The target is a CspA-family cold shock protein from Actinomycetes.

Target sequence: MGIKGEVIRFDTSRGFGFVSPESGGEDVFVHVNDLLVDEGLISPGTTVEFNVEDGERGLKASDVRLAGGARSAGGSGGKSPADSAGDSDVLTLDELSAEITEALLGAVPTMTGGQVLQARQRLLKLAEEHGWVGR

Starting minibinder: SPPSLEEAEEMRREIVELMFEMASYLMEIMREVLGIGEEEEEEFEEIQKELLENFYPIFFRIARRYVRRRRQ

The predicted pose of the binder on its target:
């Protein structure tokens, strides 16, 4: 049986979005291919039911469908995502580099070493230029 | 001090917006690196799903840290 939540945002041109579980906690990633309903029926505030898959890559939704006979439930209360567990928020370039490498190989295992190095270098440069990573 | 409910909701939206931006950059980079043109977009759709699934945790972590640091 799935859990219920509310669509935060879904962008069909980009092919993904996020849902907020009714129970609170972290927003859950949803890919367009994991929708069981037409994406035209999905908009911010839509109440959905979905399974949460817990993998090494994090939480993602699957089998996403309209909830409880397609009725929108008024959401109240959900937990704030701003409350941190006190873990370090610093992500070093070395840590990011290793994670990007693993993600590239996981997503496209047929990439050559040269392609991996090229993609990783461009991603790290982009993150640094935007100030997304700290030292 | 902890953010108000309204501030937390705005932060959530900012994080999601940034993740969409990061995903767009990733797709453009990968198309170029893998040599994907308009004619091969259908072949790239499966790769896009795999890329998003593997990069989503990285994007979320970066976006969350960035948005939180800007508000301190």
């Amino acid at each position: 049986m799935g859990i219920k939540g509310e669509v935060i945002r879904f962008d069909t041109s980009r092919g993904f979005g996020f849902v907020s579980p009714e129970s609170g906690g972290e927003d859950v990633f949803v890919h367009v291919n994991d929708l069981l309903v037409d994406e035209g029926l999905i908009s911010p505030g839509t109440t959905v039911e979905f399974n949460v898959e817990d993998g090494e890559r994090g939480l993602k939704a699957s089998d996403v469908r309209l909830a409880g006979g397609a009725r929108s439930a008024g959401g109240s209360g959900g937990k704030s995502p701003a409350d941190s567990a006190g873990d370090s928020d610093v992500l070093t370039l070395d840590e990011l580099s290793a994670e990007i490498t693993e993600a590239l190989l996981g997503a496209v295992p047929t990439m050559t070493g040269g392609q991996v190095l090229q993609a990783r270098q461009r991603l790290l440069k982009l993150a640094e230029e935007h100030g997304w990573v700290g030292r | 001090s902890p953010p108000s409910l309204e501030e937390a909701e705005e932060m959530r939206r900012e994080i999601v917006e940034l993740m969409f931006e990061m995903a767009s950059y990733l797709m453009e980079i990968m198309r170029e690196v893998l040599g994907i043109g308009e004619e091969e977009e259908e072949e790239f759709e499966e790769i896009q799903k795999e890329l998003l699934e593997n990069f989503y945790p990285i994007f979320f972590r970066i976006a969350r840290r960035y948005v939180r640091r800007r508000r301190q």

All structures here are computer models, and the effects on binding are predicted from them, not measured.

## Variant 1: Y56W

Q: Binder Y56 rests against target F18 and F29. What does the larger ring of Y56W do?

A: Predicted binding is essentially unchanged, so the starting design remains the running best. W56 keeps both aromatic partners and reaches target G58 and L59. Losses elsewhere, including binder N54's hydrogen bond to target R57, may offset this.

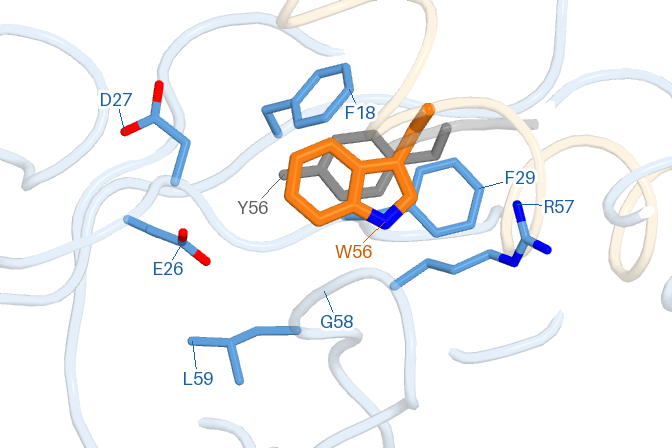
Y56W near target F18, F29, G58 and L59, with the old side chain gray, the new one orange and target residues blue. These views use one predicted model apiece and draw its polar contacts as dashes; only those that persist from model to model count as bonds in the text.

## Variant 2: K49T

Q: Binder K49 touches target H31 and forms a salt bridge with D34, but lies near the target's positive K60. How does K49T fare?

A: It is predicted to be tolerated, without gain, and is not kept. T49 touches only H31. Losing an attraction and a repulsion together may roughly cancel out.

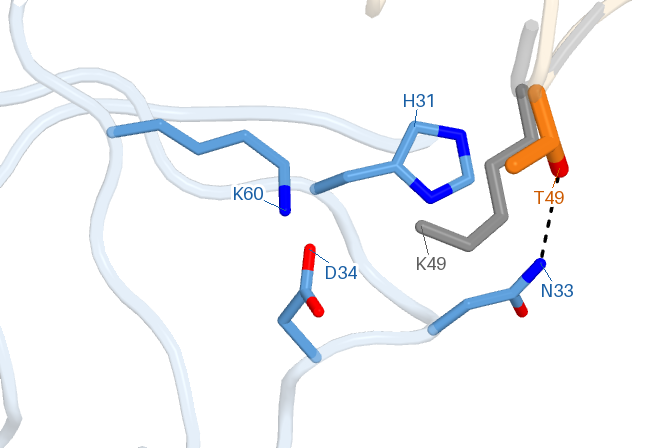
K49T beside target H31, N33, D34 and K60.

## Variant 3: M19I, E32N, F55N, I58F

Q: Binder M19 touches target F18, E32 pairs with target R122, and I58 meets target E99. Binder F55 sits among target I100, A103, L104 and L123. What follows from these swaps?

A: Computed binding goes down sharply, and the running best stands. N55 hydrogen-bonds to target R57 but retains only A103 of its hydrophobic partners, and N32 loses the salt bridge. These losses probably outweigh F58's added packing against target L91, L96 and I100, though no swap is isolated.

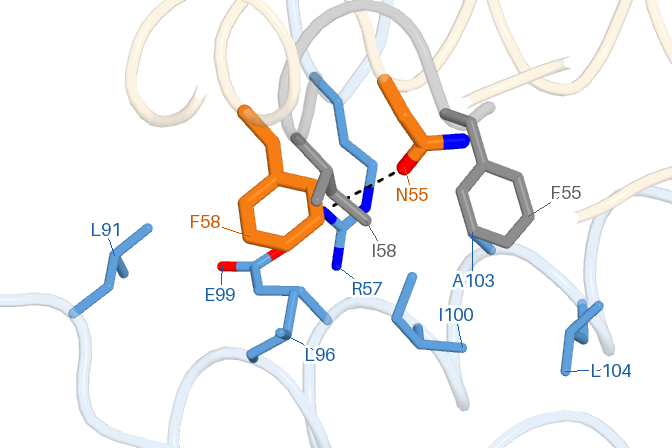
I58F and F55N among target R57, L91, L96, I100 and A103.

## Variant 4: V16I

Q: On the binder's first helix, V16 lies against target R9 and F18. What is the effect of V16I?

A: Predicted binding is improved, and this becomes the running best. I16 has the same partners, while binder F20 gains a backbone hydrogen bond with target R14. The extra carbon may fill the space better and settle the neighboring helical turn.

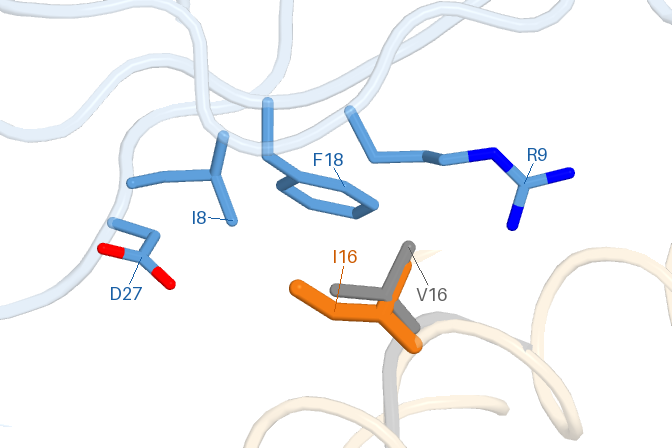
V16I beside target I8, R9, F18 and D27.

## Variant 5: S24V, Y25H, K49E, E53M

Q: Binder S24 and Y25 hydrogen-bond to target R14 and H130 respectively, and Y25 also touches target L126 and W132. Binder K49 and E53 form salt bridges with target D34 and K60. How does replacing them all turn out?

A: The variant is predicted to bind far worse and is dropped. Both hydrogen bonds and both original salt bridges disappear, and H25 reaches only L126. E49 pairs with target K60 but sits near the negative D34. The damage plausibly reflects several of these changes together.

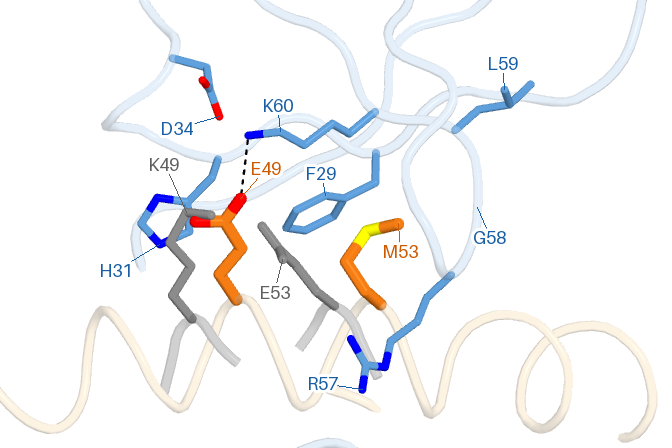
E53M and K49E near target F29, H31, D34 and K60.

## Variant 6: M22W, M30V, E32D, R64L

Q: Binder M22 touches target W132, M30 meets target L104 and M111, and E32 pairs with target R122. Binder R64 only grazes the target loop around G86. What do these swaps do?

A: The predicted effect is negative, so none is kept. W22 adds target L123 and A127, D32 preserves the salt bridge, and L64 meets target A85. However, V30 loses M111 and scarcely reaches L104, and binder V33 loses its backbone hydrogen bond with target Q115. A gap left by the shorter valine is one possible cause.

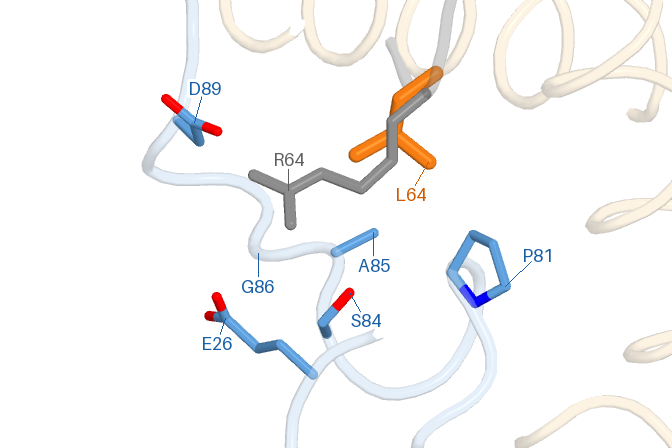
R64L near target S84, A85, G86 and D89.

## Variant 7: E32I, L52R, F55V, R61M

Q: Binder E32 and R61 form salt bridges with target R122 and E99. Binder L52 lies on target F16 and F29, and F55 fills the patch around target I100. What happens when all are swapped?

A: Predicted binding is reduced, and the running best stays. The binder shifts position and both salt bridges go. R52 finds no lasting partner, V55 hardly reaches its patch, and M61 touches target L91. Poorer hydrophobic packing and lost charge pairs probably both contribute.

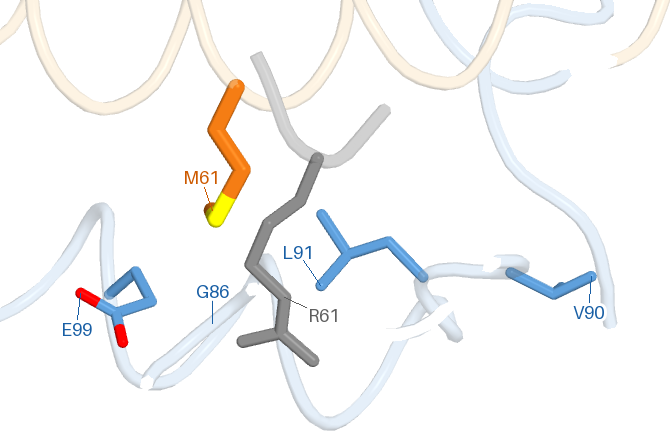
R61M near target V90, L91 and E99.

## Variant 8: E50I

Q: Binder E50 touches target A107. Does the hydrophobic swap E50I change anything?

A: Computed binding stays about level, and the swap is not carried forward. I50 still meets only A107, which suggests that this small side chain offers little extra surface to bury.

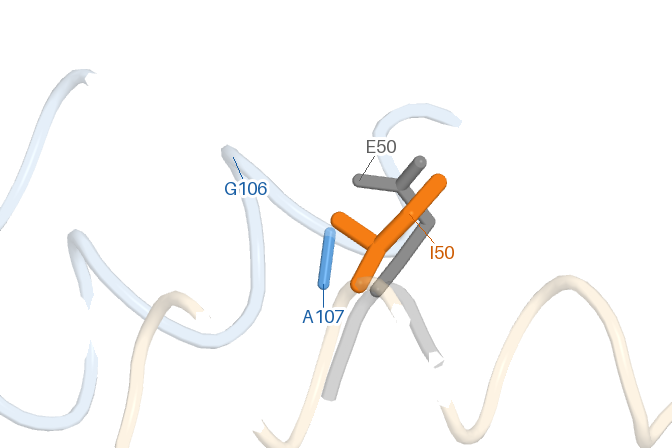
E50I beside target G106 and A107.

## Variant 9: K49E

Q: In the running best, K49 touches target H31 and N33 and pairs with D34. What does reversing its charge with K49E do alone?

A: The swap is predicted to be damaging and is discarded. E49 keeps H31 and hydrogen-bonds to N33, but the salt bridge is gone. An acidic side chain may be a poor neighbor for target D34.

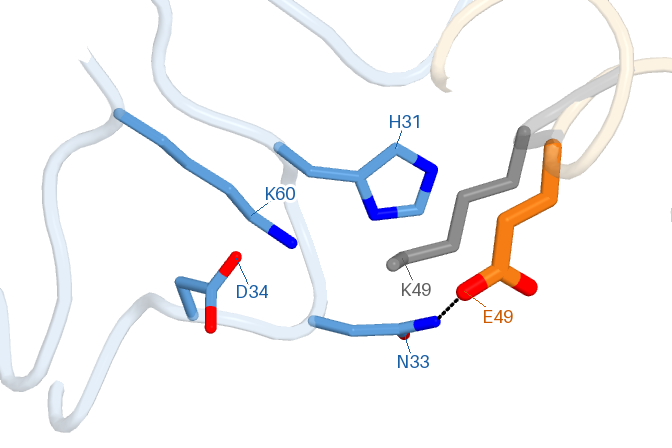
K49E beside target H31, N33, D34 and K60.

## Variant 10: K49H

Q: K49H puts a mostly neutral ring where the binder's lysine meets target H31, N33 and D34. How does it compare?

A: Computed binding goes down, so K49 stays. H49 hydrogen-bonds to H31 but loses N33 and D34. Threonine gave up the salt bridge harmlessly in the starting design, so that loss alone is an incomplete explanation. Indirect effects may matter: both K49E and K49H break binder F20's backbone hydrogen bond with target R14 and separate binder E53 from target F29.

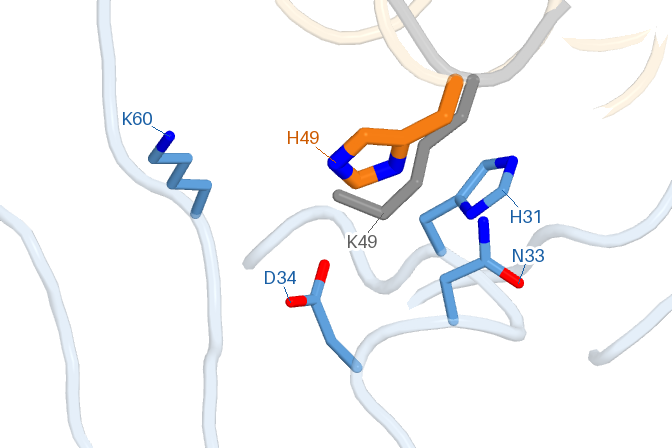
K49H beside target H31, N33, D34 and K60.

## Variant 11: F20Y, N54Y, F60R, R68H

Q: Binder F20 nestles among target R9, D11, R14, F16 and G17. Binder N54 hydrogen-bonds to target R57, R68 pairs with target D89, and F60 has no consistent partner. What is the result of these swaps?

A: This variant is predicted to bind worse and is set aside. Y20 gains target F18 but leaves D11 and R14, Y54 loses the hydrogen bond, and H68 disengages. A new salt bridge from R60 to target E26 apparently cannot compensate.

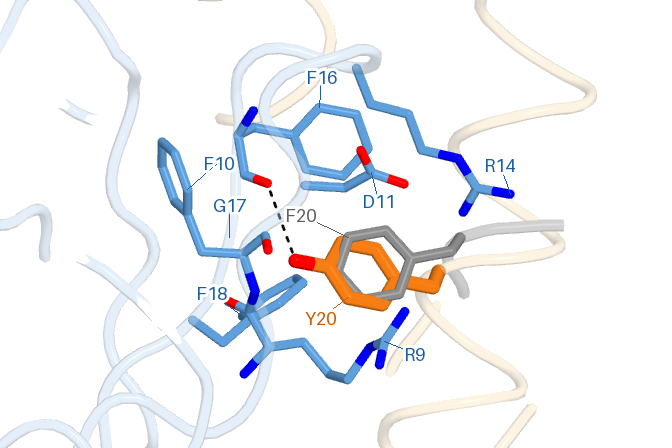
F20Y among target R9, D11, R14, F16 and F18.

## Variant 12: M19Q, M27F, Y56W, R65N

Q: Binder M19 touches target F18, while M27 has no stable contact. Binder Y56 meets target F29 and the L59 backbone, and binder R65 meets target D89 and the W132 backbone. How does this combination fare?

A: The predicted effect is positive, and all four swaps join V16I in the running best. Q19 keeps F18, F27 reaches target R14, and W56 spreads over target F29, G58, L59 and K60, while N65 only brushes D89. Broader aromatic packing may explain the gain. Y56W alone was neutral in the starting design, however, and no single swap can take the credit.

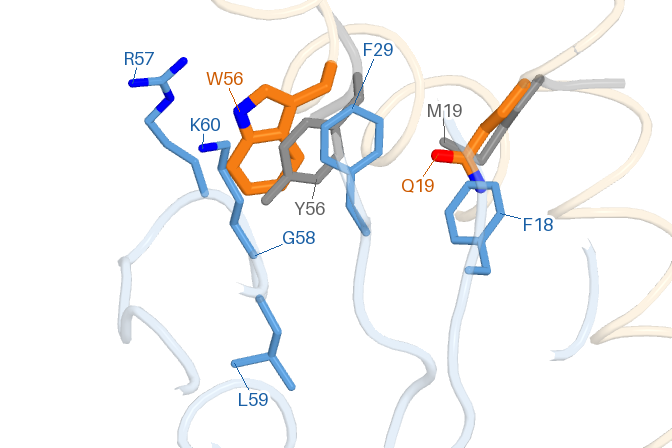
Y56W and M19Q near target F18, F29, G58, L59 and K60.

## Variant 13: E21L, N54I, P57Y, I62S

Q: Binder E21 skims target H130, P57 touches target R57, and N54 lies along target A103, G106 and A107. Binder I62 sits against target L91, L96 and W132. What do these replacements bring?

A: Predicted binding is greatly reduced, and the running best holds. I54 keeps the same partners and Y57 adds a hydrogen bond to target E99, but L21 makes no lasting contact and S62 only grazes W132. Putting a small polar residue in that hydrophobic cluster is a likely cost, though it is not tested alone.

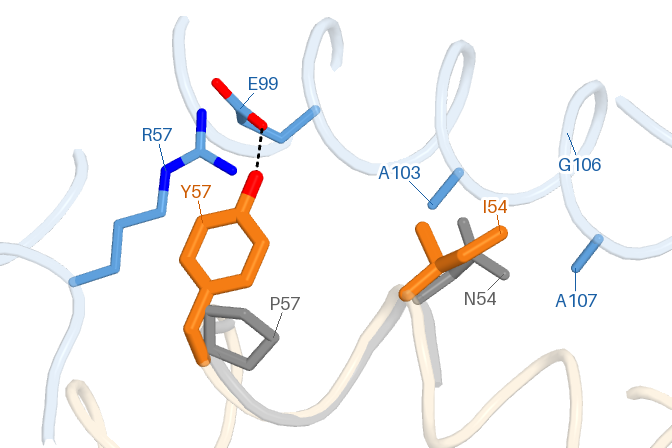
N54I and P57Y near target R57, E99, A103 and A107.

## Variant 14: F60Y

Q: Binder F60 now touches target G58. What does adding a hydroxyl through F60Y do?

A: Predicted binding is about the same, so F60 stays. Y60 keeps G58 and hydrogen-bonds to target E26. Such a bond may do little more than replace bonds to water.

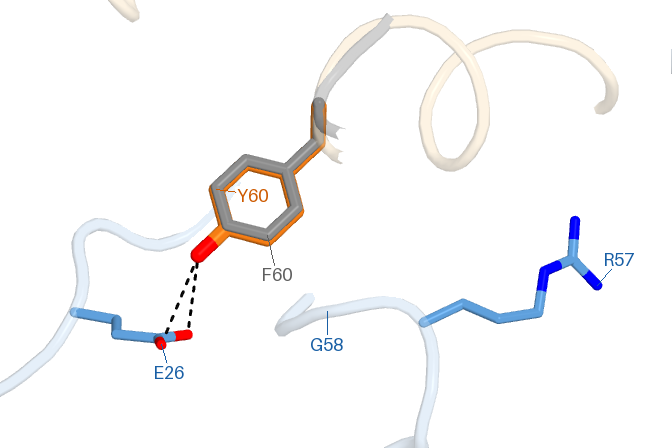
F60Y beside target E26, R57 and G58.

## Variant 15: E21S, E32A, V33R, I58S

Q: Binder E21 lightly contacts target H130, E32 pairs with target R122, and I58 touches target E99. Binder V33 fits against target Q115, Q118 and A119. How does this set of swaps perform?

A: It is predicted to be severely damaging and is dropped. The binder cannot be placed reliably on the target, so contacts cannot explain the result. Conceivably, a long, charged arginine fits poorly in the valine's site while the shortened side chains remove support.

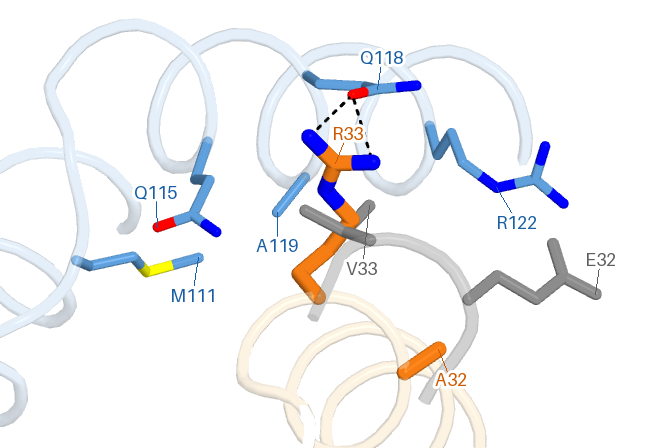
V33R and E32A with target Q115, Q118, A119 and R122.

## Variant 16: I62V

Q: Binder I62 contacts target L91, L96 and W132. What happens when I62V trims away one carbon?

A: Computed binding holds roughly steady, and the running best keeps I62. V62 loses L96 but retains L91 and W132, suggesting that a slightly smaller hydrophobic side chain suffices.

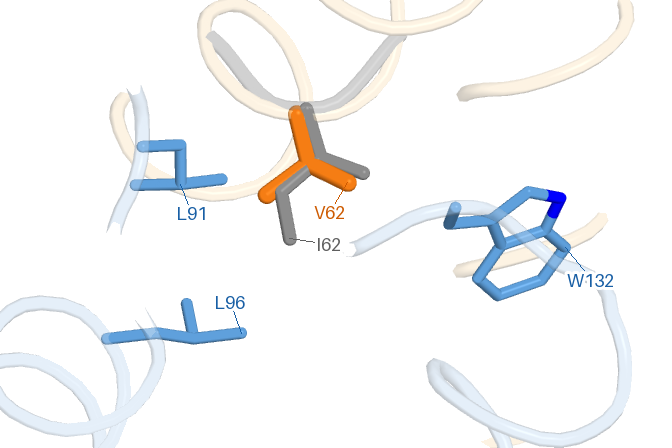
I62V among target L91, L96 and W132.

## What the predictions favor

The overall best is variant 12, which carries V16I, M19Q, M27F, Y56W and R65N and is predicted to bind far better than the start.

Final sequence: SPPSLEEAEEMRREIIELQFEMASYLFEIMREVLGIGEEEEEEFEEIQKELLENFWPIFFRIARNYVRRRRQ

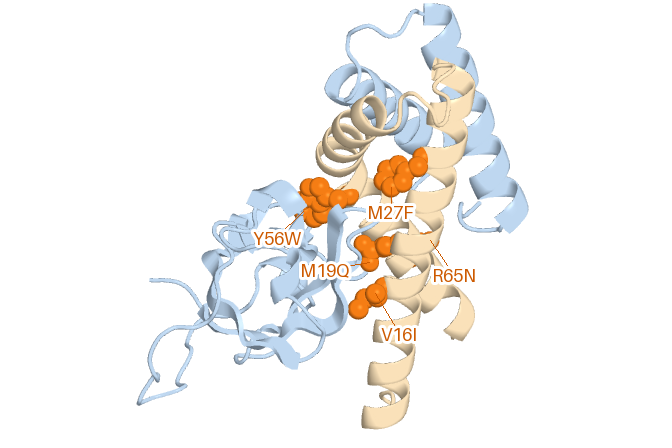
The final complex, with the target pale blue, the binder pale orange and side chains that differ from the start as orange spheres.

The predictions favor a binder whose two helices cover both the target's aromatic strands and its helical region. Over target F16, F18 and F29, they favor hydrophobic binder residues: isoleucine rather than valine at 16, F20, L52 and a large aromatic ring at 56. Binder F27, against target R14, is supported only as part of a combination.

Against the target's helices and nearby loops, the favored binder keeps aromatic Y25 and F55, a long hydrophobic M30, a compact V33, and isoleucine or valine at 62. Around this packing, binder E32, E53 and R61 complement the charges of target R122, K60 and E99. Binder positions 50 and 60 tolerate isoleucine and tyrosine respectively, without predicted gain.

The predictions argue against glutamate or histidine at binder position 49, where lysine or, in the starting design, threonine serves. They also disfavor combinations that shrink binder residues 25, 30, 55 or 62, or put arginine at 33 or 52, although those swaps are never tested singly. In these models, a new hydrogen bond or salt bridge does not reliably repay lost packing.